The target is an ABM domain-containing protein from Vibrionaceae, and the sequence used here may be one domain of a longer chain. ABM domains are small folds built around a beta sheet and are named after the antibiotic biosynthesis monooxygenases. The binder is a 65-residue minibinder.

Every structure and every effect on binding described here came from computation, and none was measured at the bench.

Target sequence: MLSVVAFITPKSEFYAECKQKAEGILTATRGEAGCLRFELYENKAKDQLILVENWVDQAALDEHYSQPYITPIFEFYKTALTQEPQIHKMINVEG

Starting binder sequence: QNERDMLMTREELIDVLEVLQDATDMSFEIDENGGFIFFNASEEMRSVLEVLVGASDSEPEITFQ

This is the structural model for those sequences.
């Protein structure tokens, strides 16, 4: 199992659009066979979006990043964010 | 109970912390004042936890052991 926490920090003028684009992929992402969790939150100041994700393995995450509905969002984020998304990937180490 | 603005509720925060506990060597406990005590949190995990807690509607106290 692979866990991901991602922080997205939009420029203030693009916050609403960044949020809407992230909201727009929730249903499709949750429908991907390898998706175990895909939740979107915002912080209290409403200047940062937070994604909490679980994937069956790295291949499932790679498949997610290749989806045609994901590519336009990353293209938009290249200009809409103050910095690149901060993606924290954690690999479950099972006994 | 509070579902506005996609702000993380305390219940949602606990659910996320349980996910991270299952996914890593980190574990957590809730103290008598409602704060969180985290064990075995790497430096990266600590930075993640600080952001998550700060984004919650309750802003609980946290301690790293």
């Amino acid at each position: 199992m692979l866990s991901v926490v991602a922080f997205i920090t939009p420029k203030s003028e693009f916050y609403a659009e960044c949020k809407q684009k992230a909201e727009g992929i929730l249903t499709a992402t949750r429908g991907e066979a390898g998706c175990l969790r895909f939740e979107l939150y915002e912080n209290k100041a409403k200047d940062q979006l937070i994604l909490v994700e679980n994937w069956v393995d790295q291949a499932a995450l790679d498949e997610h990043y290749s989806q045609p509905y994901i590519t336009p969002i990353f293209e938009f984020y290249k200009t809409a964010l103050t910095q690149e998304p901060q993606i924290h990937k954690m690999i479950n180490v099972e006994g | 109970q509070n579902e506005r603005d996609m702000l993380m509720t305390r219940e949602e925060l606990i659910d996320v912390l349980e996910v991270l506990q299952d996914a890593t060597d980190m574990s957590f406990e809730i103290d008598e004042n409602g704060g969180f005590i985290f064990f075995n949190a790497s430096e990266e995990m600590r930075s993640v936890l600080e952001v998550l807690v700060g984004a919650s509607d309750s802003e609980p106290e946290i301690t790293f052991q």

The site on the target is mixed. Its strands offer greasy side chains (Val5, Phe7, Val52, Met90) beside polar or charged ones (Arg37, His88). Tyr41 and Glu42 sit at one edge, near Lys19 and Glu23 on a helix, and a loop carries Asn43, Lys44 and Lys46. The starting binder met this surface with two helices, an N-terminal loop (Asp5 to Met8) and a C-terminal loop (Asp57 and Glu59).

### Step 1: Asp15 to Ser, Glu59 to Arg

Asp15, on the binder's first helix, formed a salt bridge with the target's Arg37. Glu59, in the C-terminal loop, packed against the target's Lys44 and formed a salt bridge with it. The mutations replaced one acid with a small neutral residue and the other with a base.

The pair ranked far worse than the starting design, which remained the running best. The model did not settle on a trustworthy pose, so no new contacts can be read. Both changes removed a negative charge facing a positive one, which probably hurt, but their shares cannot be separated.

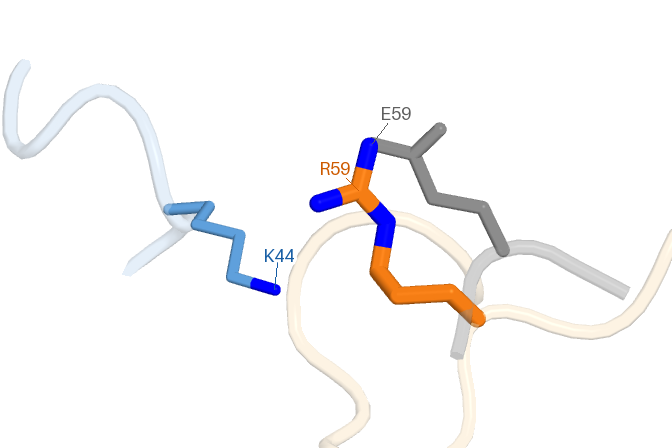
Close-up of Glu59 to Arg near the target's Lys44, with the old side chain in gray, the new one in orange and the target's residue in blue. Dashes in these pictures mark polar contacts in a single prediction; the description keeps to bonds found in a majority of the models.

### Step 2: Asp15 to Tyr

This single mutation put a large aromatic ring where Asp15 had paired with the target's Arg37.

It was predicted to diminish binding by a wide margin, and the running best did not change. The placement of the complex was again too uncertain to show what Tyr15 touched. Tyrosine has no negative charge to offer Arg37 and is much bulkier than aspartate, and either difference could be to blame.

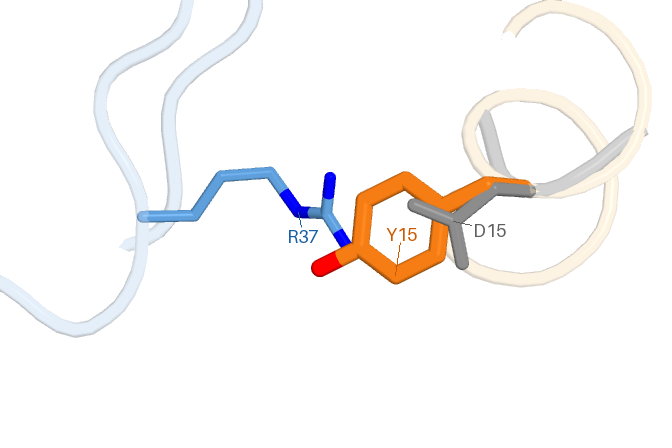
Asp15 to Tyr beside the target's Arg37, with the variant laid onto the earlier design's pose.

### Step 3: Asp5 to Phe, Asp15 to His, Val51 to Ile

Asp5, in the N-terminal loop, formed a salt bridge with the target's Lys46 but also sat close to the like-charged Glu42. Asp15 paired with the target's Arg37. Val51, on the second helix, packed on the target's Phe7.

Together the three mutations were expected to hurt binding badly, and they were dropped. No reliable pose emerged to show the new contacts. The loss of two acids near basic target residues is a plausible cause, although the trio does not show which mutation mattered most.

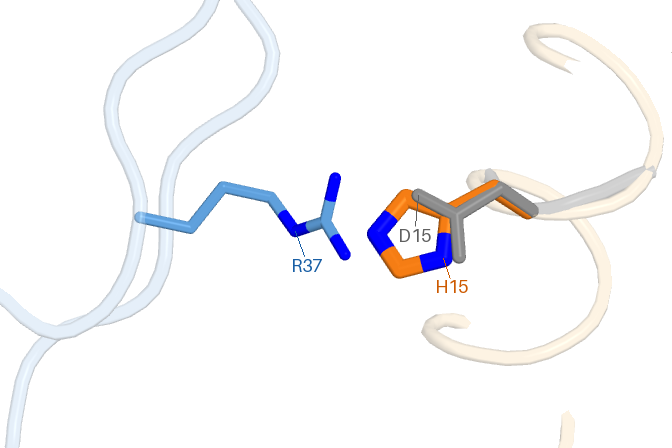
Asp15 to His beside the target's Arg37, with the variant laid onto the earlier design's pose.

### Step 4: Ala23 to Ile, Val48 to Ala

Ala23, near the end of the first helix, only grazed the target around Ser3 and Asn92. Val48, on the second helix, packed on the target's Val5, Phe7 and His88. One mutation added bulk and the other took it away.

The design underperformed in silico by a large margin, leaving the running best in place. Its pose was too doubtful for contacts to be assigned. Trimming Val48 probably cost greasy contact, while Ile23 may have been too large for its spot; the two effects were not isolated.

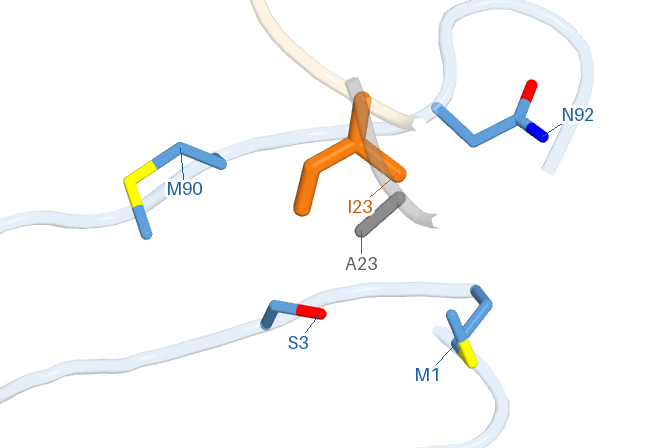
Ala23 to Ile near the target's Met1, Ser3, Met90 and Asn92.

### Step 5: Glu12 to Gln, Val51 to Asp

Glu12, on the first helix, packed on the target's Tyr41, and Val51 packed on the target's Phe7. The first mutation removed a charge while keeping the side chain's size. The second placed an acid beside an aromatic ring.

The pair ranked worse and was not kept. Gln12 still packed on Tyr41 and Asp51 still packed on Phe7, so the contact pattern alone does not explain the drop. A short charged group is usually a poor partner for a greasy ring, which makes Asp51 a reasonable suspect, but not a proven one.

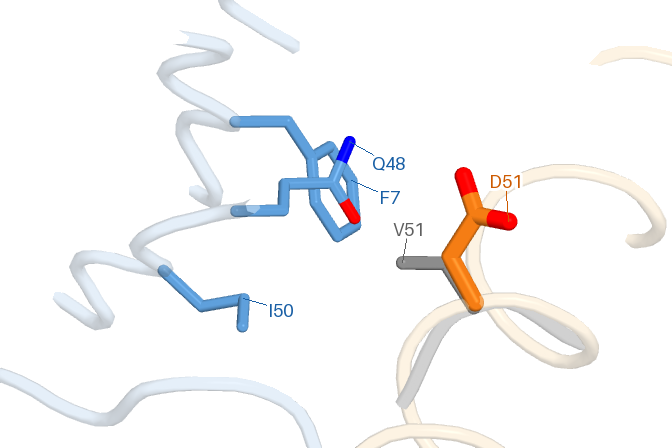
Val51 to Asp near the target's Phe7, Gln48 and Ile50.

### Step 6: Val51 to Lys

The same valine, packed on the target's Phe7, was now replaced alone by a long, positively charged side chain.

This mutation was predicted to boost binding, and the design carrying Lys51 became the running best. Lys51 still packed on Phe7 and gained a hydrogen bond to the target's Gln86. Its length and polar end probably allowed it to do both. The model no longer showed the salt bridge between Asp15 and the target's Arg37, yet the design still ranked better.

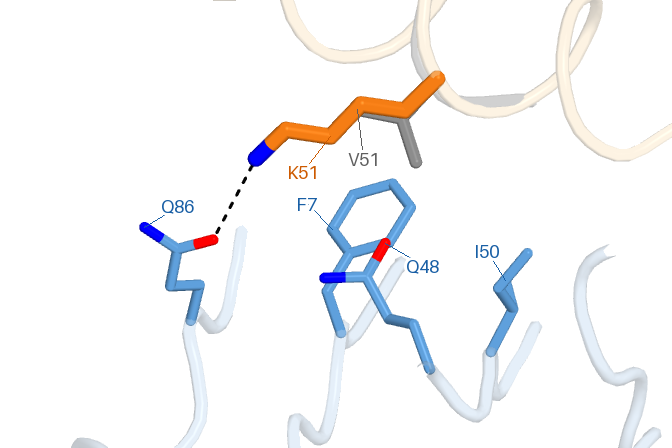
Val51 to Lys near the target's Phe7, Gln48, Ile50 and Gln86.

### Step 7: Glu59 to Leu

In the running best, Glu59 still packed on the target's Lys44 and held a salt bridge with it. Leucine is of broadly similar size but carries no charge.

The mutation was predicted to destabilize the complex strongly, so Glu59 stayed. Leu59 kept the packing on Lys44 but lost the salt bridge. Since this was a single mutation, the likely reason is the loss of a polar, charged partner for the lysine.

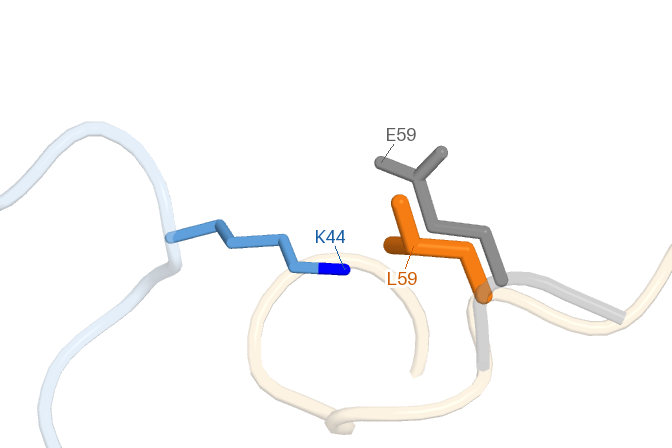
Glu59 to Leu beside the target's Lys44.

### Step 8: Leu7 to Asp, Asp57 to Pro

Leu7, in the N-terminal loop, packed on the target's Asn43 and Lys44. Asp57, in the C-terminal loop, made only slight contact with Lys44.

The double mutant ranked worse, and neither mutation was carried forward. Asp7 formed a salt bridge with the target's Lys46 but also came close to Glu42, while Pro57 still made only slight contact with Lys44. Repulsion from Glu42 may have offset the new salt bridge, and the stiff proline may also have contributed.

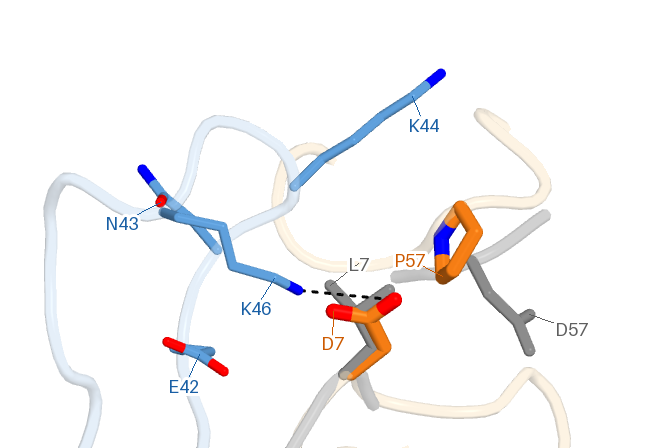
Leu7 to Asp and Asp57 to Pro near the target's Glu42, Asn43, Lys44 and Lys46.

### Step 9: Glu12 to Gln, Glu44 to Asp, Glu59 to Ser

Glu12 packed on the target's Tyr41. Glu44, on the second helix, packed on the target's His88 and hydrogen-bonded to it. Glu59 held its salt bridge with Lys44.

The combination was expected to hurt, and the running best stood. Gln12 kept its packing, and Ser59 made a hydrogen bond to Lys44. Asp44, however, had no lasting contact with the target. Aspartate is one carbon shorter than glutamate, so lost reach toward His88 is the most visible candidate, though the trio leaves this unproven.

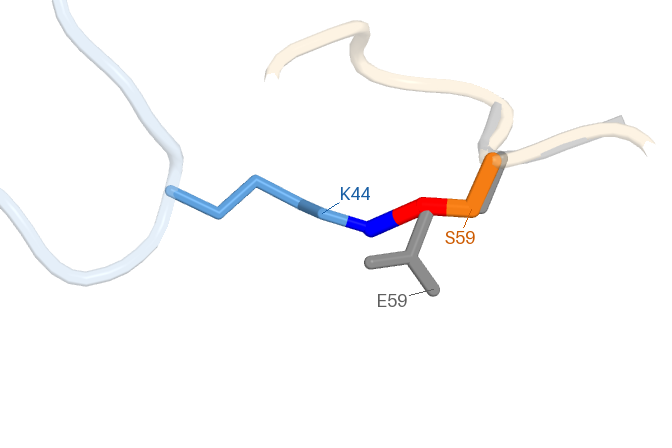
Glu59 to Ser beside the target's Lys44.

### Step 10: Val19 to Met, Val48 to Ile

Val19, on the first helix, packed on the target's Arg37. Val48 packed on Val5, Phe7 and His88. Both mutations enlarged a greasy side chain.

The pair outperformed the running best in silico and replaced it. Met19 now reached the target's Ser3 and Val52 as well as Arg37, while Ile48 kept the contacts of the valine. The salt bridge between Asp15 and Arg37 also returned, with Asp15 now close to the target's Glu39 too. Extra greasy surface is the likely benefit, but the two mutations were not tested apart.

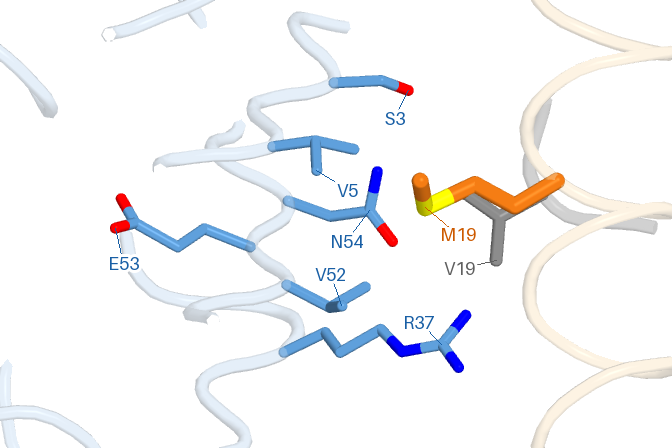
Val19 to Met near the target's Ser3, Val5, Arg37, Val52, Glu53 and Asn54.

### Step 11: Lys51 to Tyr, Leu52 to Ala

Lys51 packed on the target's Phe7 and hydrogen-bonded to Gln86. Its neighbor Leu52 only brushed Val5 and Ile50.

The double mutant ranked far worse, so Lys51 and Leu52 were retained. Tyr51 packed on Phe7 and Gln48 but lost the hydrogen bond to Gln86, and Ala52 had no steady contact. The lost polar contact and the smaller residue at 52 may both have contributed.

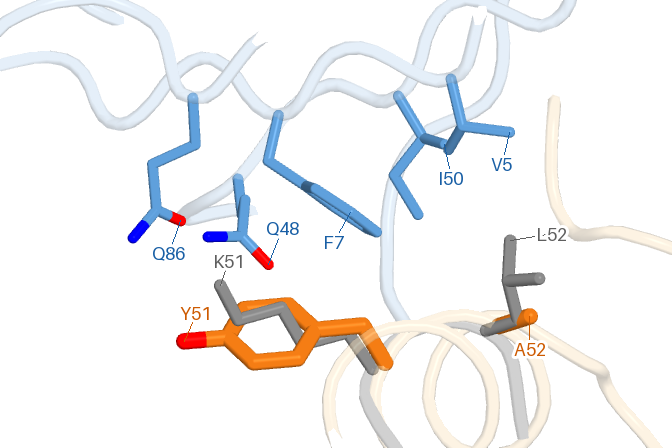
Lys51 to Tyr and Leu52 to Ala near the target's Val5, Phe7, Gln48, Ile50 and Gln86.

### Step 12: Met8 to Leu, Met19 to Ala

Met8, in the N-terminal loop, packed on the target's Tyr41. Met19 packed on Ser3, Arg37 and Val52. One mutation was a modest change of shape, the other a deep cut in size.

The pair was predicted to diminish binding greatly and was set aside. With no dependable pose, the new contacts stayed unknown. The loss of bulk at position 19 is the likelier cause, but Leu8 cannot be cleared.

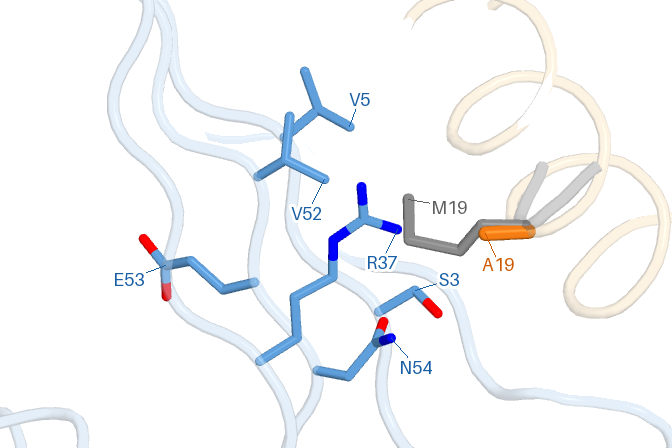
Met19 to Ala near the target's Ser3, Val5, Arg37, Val52, Glu53 and Asn54.

### Step 13: Leu7 to Phe, Glu44 to Arg, Ala55 to Leu

Leu7 packed on the target's Asn43 and Lys44, Glu44 packed on and hydrogen-bonded to His88, and Ala55, on the second helix, packed on Asn43.

This trio underperformed badly in silico, and the running best was unchanged. Phe7 touched more of the loop, Arg44 kept both contacts with His88, and Leu55 added Ile50. Elsewhere, Met19 no longer packed on Arg37. The contacts at the mutated positions do not explain the result; the added bulk may have disturbed the fit.

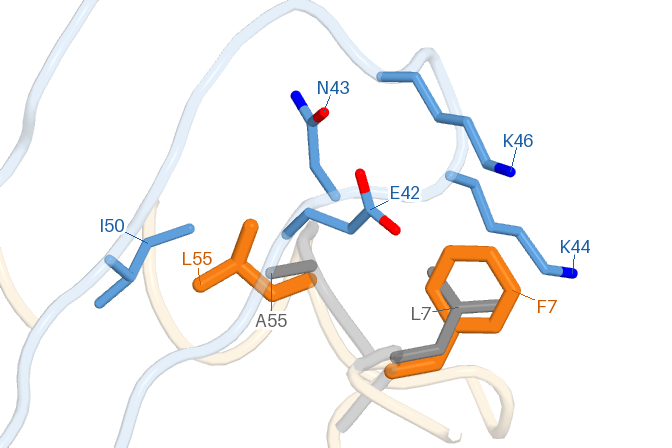
Leu7 to Phe and Ala55 to Leu near the target's Glu42, Asn43, Lys44, Lys46 and Ile50.

### Step 14: Met6 to Gln, Met8 to Trp

Met6, in the N-terminal loop, packed on the target's Lys19, Leu40, Tyr41 and Glu42, and its backbone hydrogen-bonded with the backbone of Glu42. Met8 packed on Tyr41.

The mutations were expected to hurt severely, and both methionines stayed. Trp8 packed on Tyr41 and Val52, but Gln6 held no steady contact. Losing the broad contact of Met6 probably outweighed anything the larger ring gained.

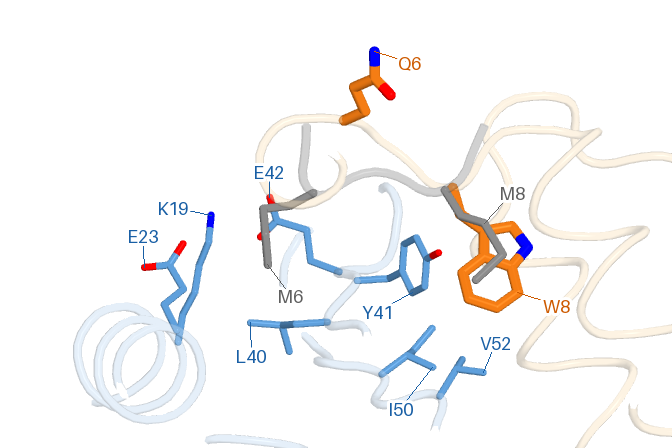
Met6 to Gln and Met8 to Trp near the target's Lys19, Glu23, Leu40, Tyr41, Glu42, Ile50 and Val52.

### Step 15: Met6 to Val, Glu12 to Val, Ala23 to Leu

Met6 held the contacts described in the previous step, Glu12 packed on the target's Tyr41, and Ala23 lightly touched residues including Ser3 and Met90.

The triple mutant ranked far worse and was discarded. Val6 kept the backbone hydrogen bond but packed only on Glu42. Val12 still packed on Tyr41, and Leu23 packed on Met1 and Ser3. Valine is shorter than methionine, so reduced reach at position 6 is a likely factor, but not an isolated one.

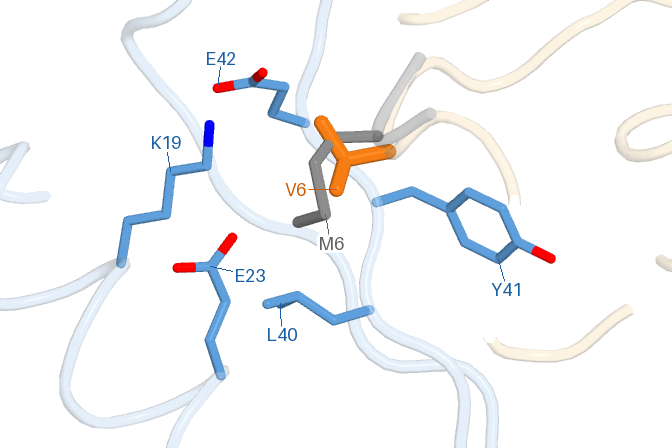
Met6 to Val near the target's Lys19, Glu23, Leu40, Tyr41 and Glu42.

### Step 16: Leu7 to Glu, Glu12 to Gln, Glu59 to Ser

Leu7 packed on the target's Asn43 and Lys44, and Glu12 packed on Tyr41. In this running best, Glu59 no longer had a steady contact.

The trio was predicted to stabilize the complex and became the new running best. Glu7 only lightly touched Glu42 and Lys44, Gln12 kept its packing, and Ser59 hydrogen-bonded to Lys44. Leu52 also packed on Phe7. The polar contact at Ser59 may have helped, but it had also appeared in step 9, so it cannot be the whole explanation.

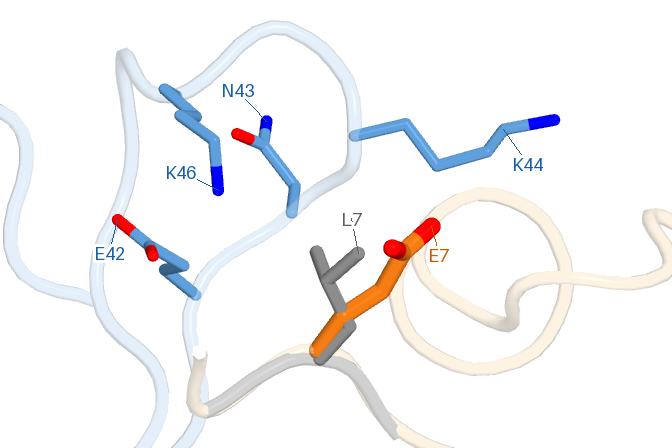
Leu7 to Glu near the target's Glu42, Asn43, Lys44 and Lys46.

### The overall best design

The design from step 16 was the overall best and ranked far better than the start. It combined Leu7 to Glu, Glu12 to Gln, Val19 to Met, Val48 to Ile, Val51 to Lys and Glu59 to Ser.

Final binder sequence: QNERDMEMTREQLIDVLEMLQDATDMSFEIDENGGFIFFNASEEMRSILEKLVGASDSSPEITFQ

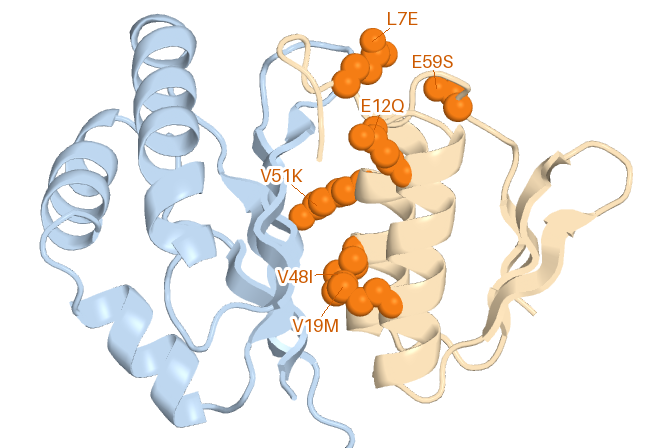
The whole final complex, with the target in pale blue, the binder in pale orange and the side chains that differ from the start as orange spheres.

### What this target wants from a binder

The predictions favored a greasy core with polar contacts around it. On the first helix, position 19 appeared to suit a long, greasy methionine over the target's Arg37 and Val52. On the second, position 48 did well with isoleucine against Val5, Phe7 and His88. Shrinking either to alanine accompanied large losses, always alongside another mutation.

Position 51 had the clearest lesson: lysine, tested alone, was expected to help by packing on Phe7 while reaching Gln86. Isoleucine, aspartate and tyrosine there all sat in losing combinations.

Position 15 favored aspartate facing Arg37. Tyrosine alone ranked far worse, and serine and histidine failed in company, though one improved design lacked the modelled salt bridge. In the N-terminal loop, Met6 was best left long and greasy, since glutamine and valine both came with losses.

Near Lys44, position 59 favored a polar side chain: leucine alone hurt, while serine appeared in both a losing and a winning set. Position 12 tolerated glutamine, with the same mixed record. At position 7, glutamate belonged to a winning set, while aspartate and phenylalanine belonged to losing ones, so charge alone is not a safe guide. Glu44 is worth keeping for His88, and extra bulk at Ala23 or Ala55 is best avoided, though neither point was tested in isolation.